Substitutions in a nanobody against flagellar protein FliT

The target is flagellar protein FliT from Planococcus.

Target sequence: MNDGMIAYLLKSEVAKLGEEQRQLYRFIIELEDALAEQADTVEEFRRLLVLHSPFEQAAYCFNRSLKEIATMMQQIEAELGDKIEARRERAKWLDYTDRFAGEAGQEDKQLFLFISE

Starting nanobody, numbered sequentially rather than by an antibody scheme: EVQLVESGGGVVQPGGSLRLSCAASGFTYSSNFSYWYRQAAGIERELIASIRSGIRIYYADSVKGRFTISRDNSENTMYLQMNSLRAEDTGLYYCVKFVILIDESDEADGEIHWGQGTLVTVSS

Co-folded model of the target and the binder:
């Protein structure tokens, strides 16, 4: 379903990031996910994020200022979002192609493979 | 001054669909967590969907496969597409946004913002 496809696309695009970008993204995401798993409410999640501060930890580990970390994460997330949205649009096209497969024939399936790359 | 405005609620028959919107204004983004909560009468608020940075999506089991959360970052608007609605989906639906303020504050701080809610009634 849509959740599985988004998770797959995200994993795929994260792997394509430059090394520092990938390491930073994973560092912050893994901390945020761990804290979110502990929290039962949004209010508790906020408290945990303030207390543990993944951005401050990343600033220390990557030897950069908080501003640099925040800017890098905004850029990474914008790039991932754009790439995933573009691939989602191609996936819609491929799903549409499957609906026409009964009438359009095999050429639509080869187009599917081309678009998904 | 952060503001969240929900819209799109209404009355619908079982099996019907609604699309909720949450328009956000008045904040600078550093880390952005967005949520849909709902509350039926006499029951605690329930987290039903969340999205981080327009990418990381989670759903409660009760709505998985029927509801779809999405976000348009260029318009700072979040959406909840609700399909195959059931009577138990009736309730007040809240948009919630949590942001971490950037900068070198030694006391890193986050803001939680709740909308006023939009009512969804599923009734035959």
């Amino acid at each position: 379903m849509n959740d599985g496809m988004i998770a797959y696309l995200l994993k795929s695009e994260v792997a394509k990031l430059g090394e520092e970008q990938r390491q930073l993204y994973r560092f912050i995401i893994e901390l945020e996910d761990a804290l979110a798993e502990q929290a039962d409410t949004v209010e508790e999640f906020r408290r945990l994020l303030v207390l543990h501060s993944p951005f401050e930890q990343a600033a220390y580990c990557f030897n950069r200022s908080l501003k640099e970390i925040a800017t890098m994460m905004q850029q990474i997330e914008a790039e991932l979002g754009d790439k995933i949205e573009a691939r989602r649009e191609r996936a819609k096209w491929l799903d549409y192609t499957d609906r026409f497969a009964g009438e359009a024939g095999q050429e639509d399936k080869q187009l599917f493979l081309f678009i998904s790359e | 001054e952060v503001q969240l405005v929900e819209s799109g609620g209404g009355v619908v028959q079982p099996g019907g669909s609604l699309r909720l919107s949450c328009a956000a204004s008045g904040f600078t983004y550093s880390s952005n967590f967005s949520y849909w909560y709902r509350q039926a009468a006499g029951i605690e608020r329930e987290l039903i969907a969340s999205i981080r940075s327009g990418i990381r999506i989670y759903y409660a089991d009760s709505v998985k496969g029927r509801f779809t959360i999405s976000r348009d970052n260029s318009e700072n608007t979040m959406y909840l597409q609700m399909n195959s609605l059931r009577a138990e989906d009736t309730g007040l639906y809240y948009c919630v946004k949590f942001v971490i303020l950037i900068d070198e504050s030694d006391e890193a701080d986050g803001e939680i913002h709740w909308g006023q809610g939009t009512l969804v009634t599923v009734s035959s």

All structures and changes in binding described here are computed predictions, and none has been measured.

Once Arg52→Ile is in the nanobody sequence, predicted affinity is lower. Arg52, in CDR2, forms a salt bridge with target Asp33, which an uncharged isoleucine cannot do. The mutant has no reliable pose, so the missing bridge is only a likely cause. The starting design remains the baseline.

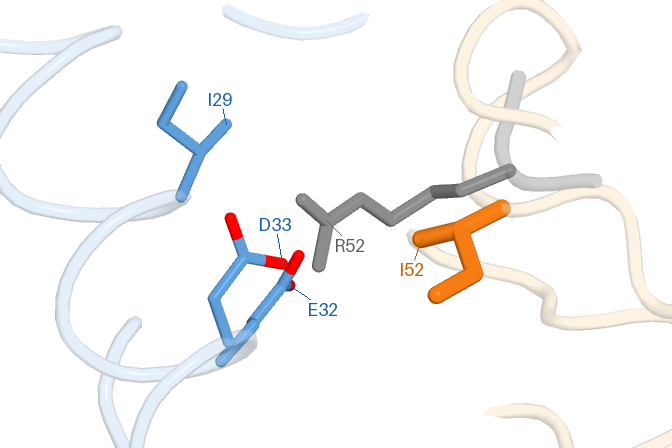
Arg52→Ile near target Ile29, Glu32 and Asp33, with the old side chain gray, the new one orange and target residues blue. Dashes in these pictures mark polar contacts in a single prediction; the text counts only contacts that most of the models share.

If the binder is given Tyr35→Pro, it is predicted to bind better. This CDR1 tyrosine rests on target Val42, whereas proline makes no lasting contact. The pose shifts: binder Thr28 reaches target Ala70 and binder Tyr29 reaches target Glu32 and Phe55, while binder Phe33 and Ser53 lose contacts. The benefit may come from this reseating. The mutant becomes the baseline.

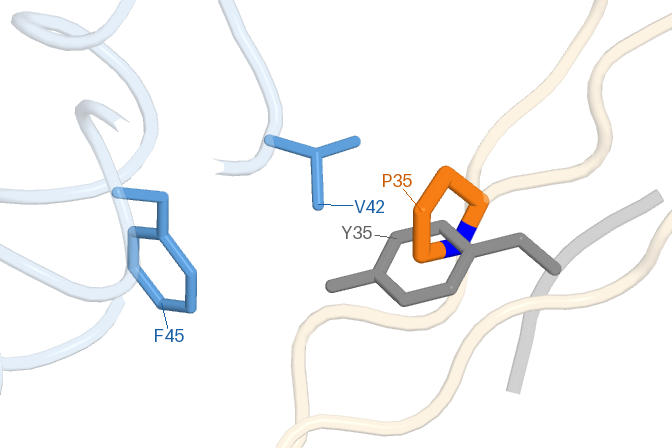
Tyr35→Pro near target Val42 and Phe45.

Relative to the baseline, Asn32→Tyr + Ile55→Gly + Asp106→Gly is expected to bind far worse. Binder Asn32 hydrogen-bonds to target Glu32 and Glu77, binder Ile55 lies against target Ala7 and Leu10, and binder Asp106 bonds to the backbone of target Leu66 and Lys67. With all three CDRs altered, the mutant cannot be placed confidently, and no single substitution can be blamed.

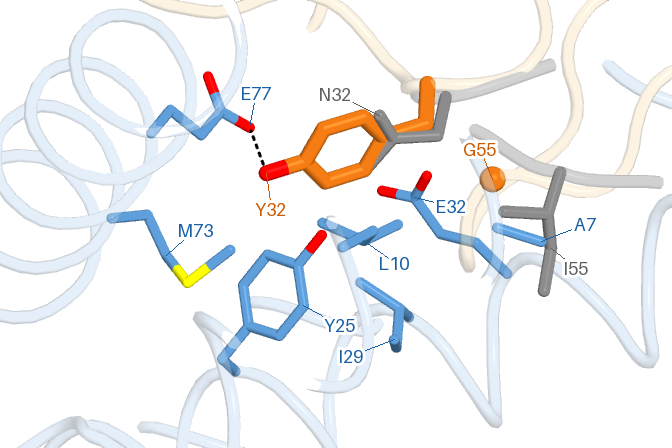
Asn32→Tyr + Ile55→Gly near target Ala7, Leu10, Ile29, Glu32 and Glu77.

For Ile102→Tyr, the prediction is that binding worsens sharply. This CDR3 isoleucine nestles among target Phe55, Leu66 and Lys67. The mutant's pose is uncertain, but a larger ring with a polar tip may not fit there.

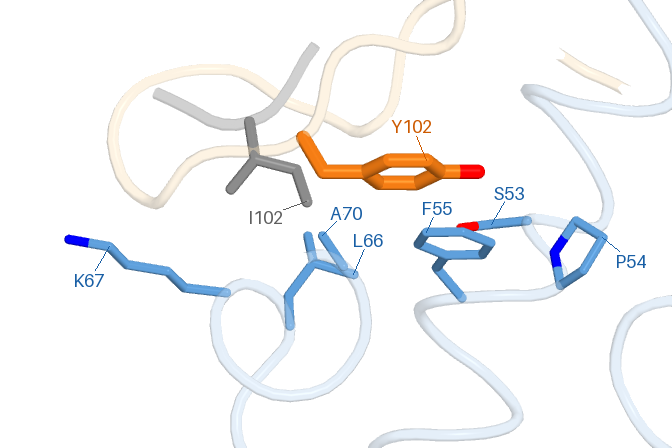
Ile102→Tyr near target Phe55, Leu66 and Lys67.

Introduced into this binder, Tyr29→Lys is a large setback for predicted binding. The CDR1 tyrosine lies against target Phe55 and Met73 and hydrogen-bonds to target Glu32. Lysine could in principle pair with that glutamate, yet no dependable pose emerges, suggesting that charge cannot replace the ring.

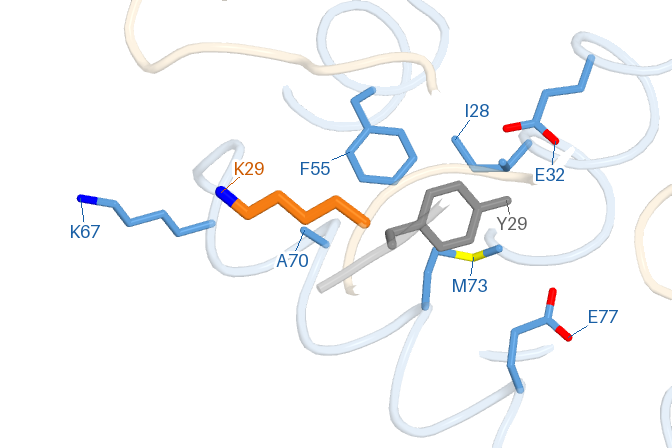
Tyr29→Lys, laid onto the baseline pose, near target Glu32, Phe55 and Met73.

With Ser31→Lys applied, binding is expected to be greatly reduced. This small CDR1 residue hydrogen-bonds to target Glu32 and touches target Phe45. A long lysine may overcrowd the site, though there is no trustworthy pose to confirm it.

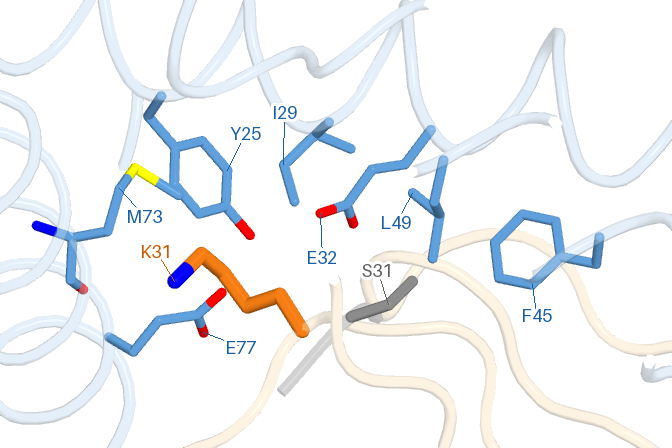
Ser31→Lys, laid onto the baseline pose, near target Glu32, Phe45 and Leu49.

Once Arg56→Ser + Phe98→Leu + Gly110→Val is in the sequence, computed affinity is higher. In CDR2, Arg56 only grazes target Asp33, and serine has no steady partner. In CDR3, Leu98 keeps the phenylalanine's contacts with target Val42, Phe45, Arg46 and Leu49. Where glycine hardly reaches the target, Val110 presses against its Arg46, Leu49 and Val50, with a backbone hydrogen bond to the arginine. That added packing is a plausible cause, although it is not tested alone. All three substitutions enter the baseline.

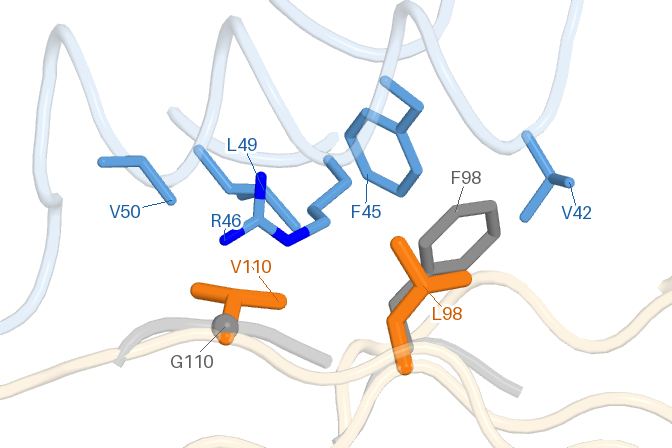
Phe98→Leu + Gly110→Val near target Val42, Phe45, Arg46, Leu49 and Val50.

Given Leu98→Ile, the binder is predicted to bind about as well. Isoleucine keeps target Val42 and Phe45 but lets go of Arg46 and Leu49, while binder Ser31 gains packing against target Phe45. The position seems to tolerate different hydrophobic shapes. The baseline keeps leucine.

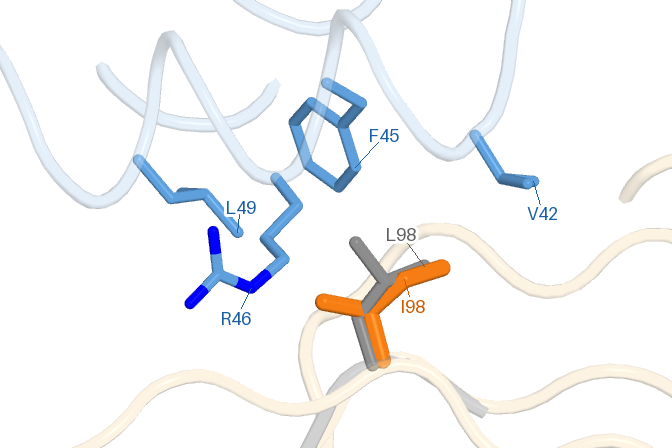
Leu98→Ile near target Val42, Phe45, Arg46 and Leu49.

Compared with the baseline, Tyr29→Phe + Ile100→Leu + Glu104→Leu is expected to bind worse. Lacking the hydroxyl, binder Phe29 leaves target Phe55 and Met73 for Ala70, Thr71 and Gln74. In CDR3, Leu100 preserves the contact with target Phe55, and Leu104 loses a faint one with target Lys67. The displaced ring is the most visible change, but any of the three could contribute.

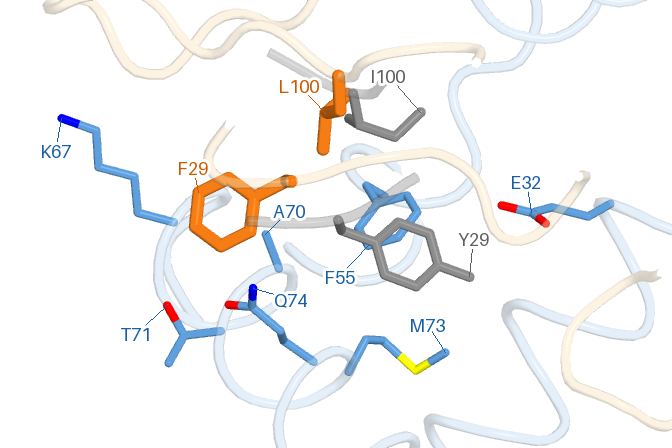
Tyr29→Phe + Ile100→Leu near target Phe55, Ala70, Thr71, Met73 and Gln74.

In the case of Asp106→Glu, predicted binding roughly holds. The CDR3 aspartate accepts hydrogen bonds from the backbone of target Leu66 and Lys67. The longer glutamate retains the bond to Leu66, which apparently suffices. Aspartate stays in the baseline.

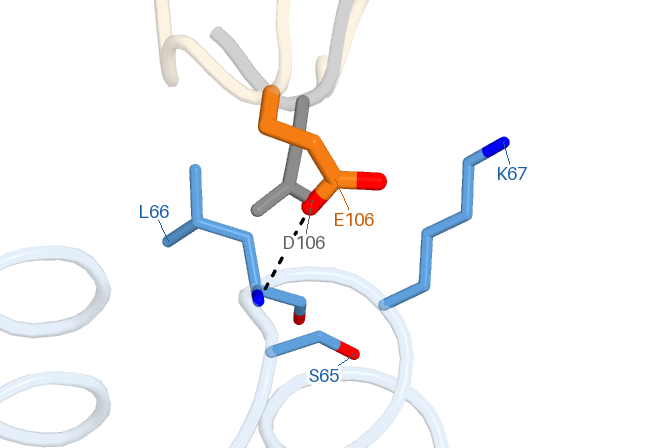
Asp106→Glu near target Ser65, Leu66 and Lys67.

Introduced into the current baseline, Tyr29→Lys is again a severe setback for modelled binding. Lysine gives up target Phe55 and Met73 and finds no stable replacement. The pose shifts, and binder Arg52 loses its salt bridge to target Asp33, so the tyrosine may help position loops beyond its own.

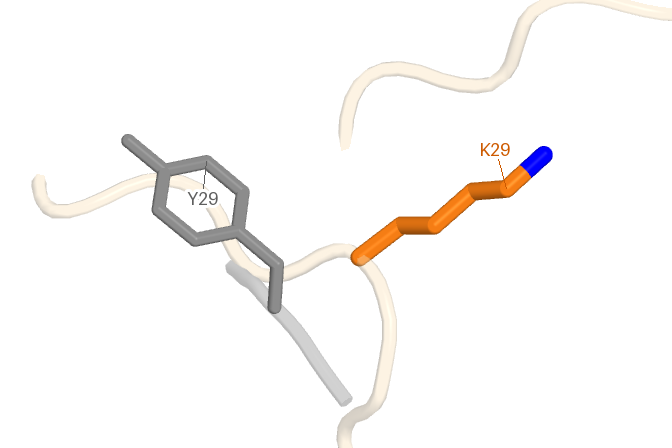
Tyr29→Lys, with the old binder laid onto the new pose and no target residue close enough to draw.

With Asn32→Gln applied, binding is predicted to be roughly maintained. Glutamine keeps the packing against target Ile29 and the backbone hydrogen bond to target Glu32. It also bonds to target Glu77, without evident benefit. Either amide seems acceptable, and the baseline retains asparagine.

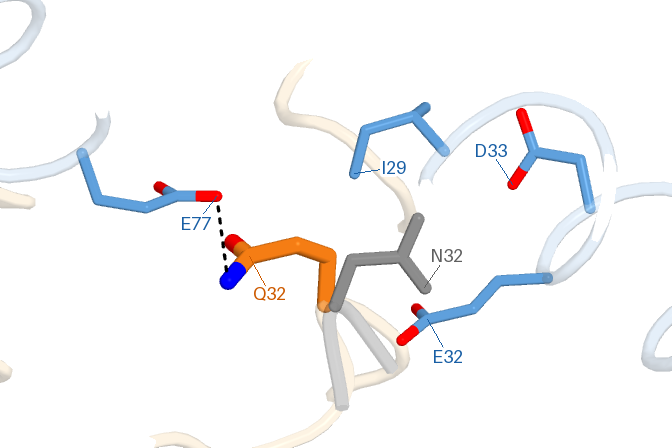
Asn32→Gln near target Ile29, Glu32 and Glu77.

Once Ser31→Asp + Arg52→Pro + Ile55→Val is in place, expected affinity is far lower. Binder Asp31 brings a negative charge close to target Glu32, proline removes the salt bridge to target Asp33, and the shorter valine loses target Ala7. The first two make the binder more negative opposite an acidic patch, a plausible penalty, but the effects cannot be separated.

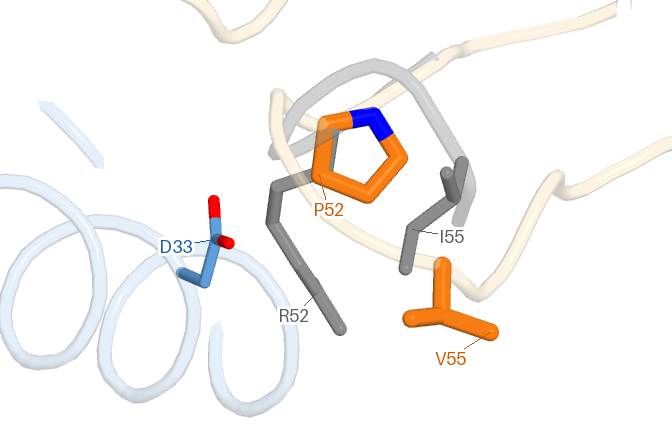
Arg52→Pro + Ile55→Val near target Asp33, with the old binder laid onto the new pose.

If the binder is given Asn32→Val, it is predicted to bind worse. Valine still touches target Ile29 and Glu32, but the backbone hydrogen bond disappears. Nearby, binder Thr28 loses target Ala70 and Gln74, and binder Tyr29 loses target Phe55. A branched, nonpolar residue here may unsettle CDR1.

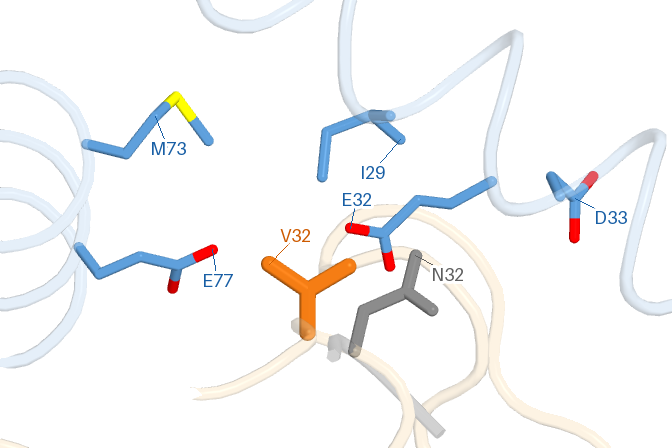
Asn32→Val near target Ile29, Glu32 and Glu77.

Relative to the baseline, Ser31→Pro is predicted to bind better. Serine by now only brushes the target, whereas proline sits against its Glu32 and Phe45. Binder Tyr29 also regains its hydrogen bond to target Glu32. The compact, uncharged ring may both fill the space and stiffen CDR1. Proline joins the baseline.

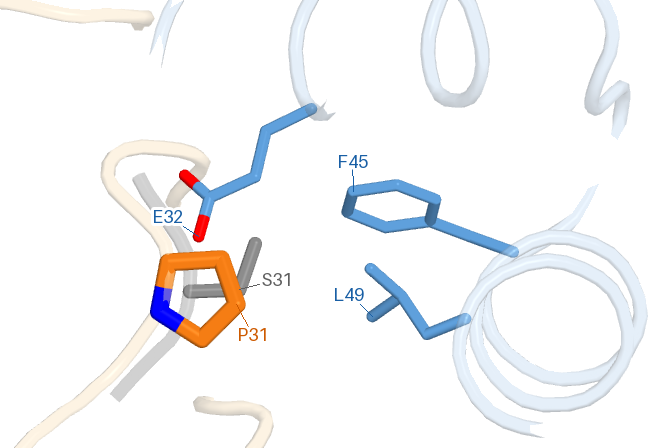
Ser31→Pro near target Glu32, Phe45 and Leu49.

For Tyr29→Ile, computed binding worsens. Isoleucine touches target Phe55 and Ala70 but gives up Glu32, Met73 and Glu77, and the bridge from binder Arg52 to target Asp33 breaks. Hydrophobicity alone seems insufficient without tyrosine's reach and hydroxyl.

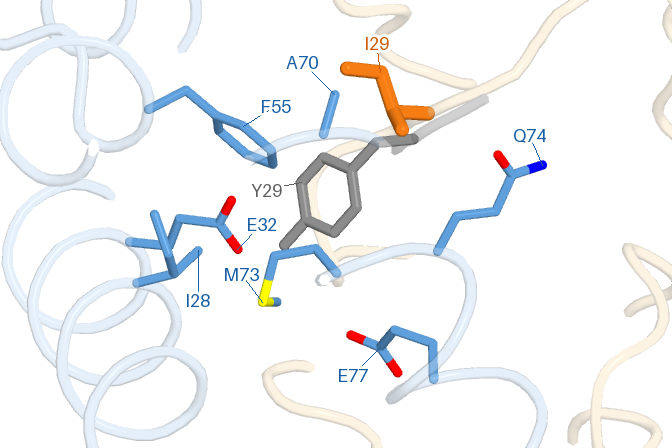
Tyr29→Ile near target Glu32, Phe55, Ala70, Met73 and Glu77.

Introduced together, Asn32→Ile + Asp106→Thr + Asp109→Asn are a major setback for predicted binding. Binder Ile32 gains packing and a backbone hydrogen bond to target Glu32 but loses the bond to target Glu77. In CDR3, Thr106 drops the bonds to the backbone of target Leu66 and Lys67, and Asn109 forfeits a salt bridge with target Arg46. These polar losses may add up, though their shares are unknown.

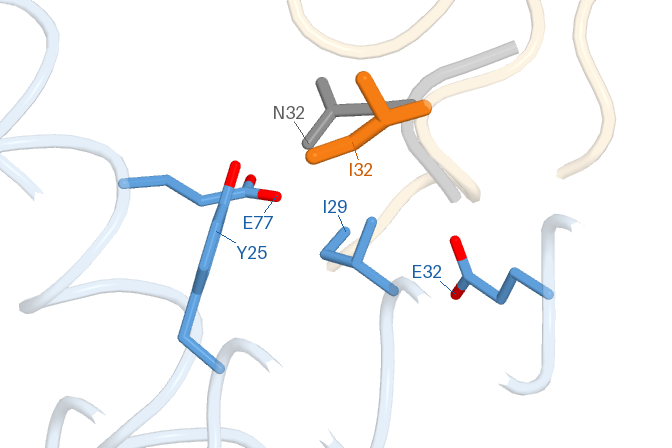
Asn32→Ile near target Tyr25, Ile29, Glu32 and Glu77.

The best design overall carries Ser31→Pro + Tyr35→Pro + Arg56→Ser + Phe98→Leu + Gly110→Val. It is predicted to bind far better than the starting nanobody, with a confidently modelled interface.

Final sequence: EVQLVESGGGVVQPGGSLRLSCAASGFTYSPNFSPWYRQAAGIERELIASIRSGISIYYADSVKGRFTISRDNSENTMYLQMNSLRAEDTGLYYCVKLVILIDESDEADVEIHWGQGTLVTVSS

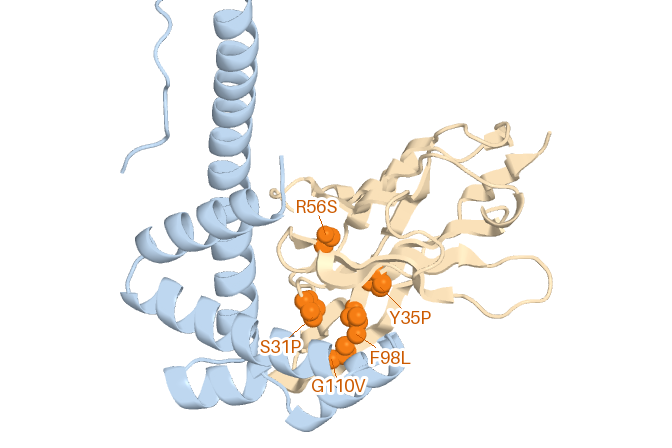
The final complex, with the target pale blue, the binder pale orange and side chains that differ from the start as orange spheres.

Against this target, the predictions favor a CDR1 built around Tyr29, whose ring meets target Phe55 and Met73 and whose hydroxyl can bond to target Glu32. They also favor prolines at binder positions 31 and 35 and an amide at 32. In CDR2 they prefer Arg52, which in the final model pairs with target Asp33 and Glu37.

In CDR3, the favored designs place Ile102 against target Phe55 and Leu66, and leucine or isoleucine at 98 against target Phe45. With support mainly from combined substitutions, they also have Val110 against target Leu49 and Val50, an acidic residue at 106 facing the backbone of target Leu66, and Asp109 opposite target Arg46.

The predictions argue against lysine or isoleucine at binder position 29, lysine and possibly aspartate at 31, branched nonpolar residues at 32, loss of the positive charge at 52, and a bulky tyrosine at 102.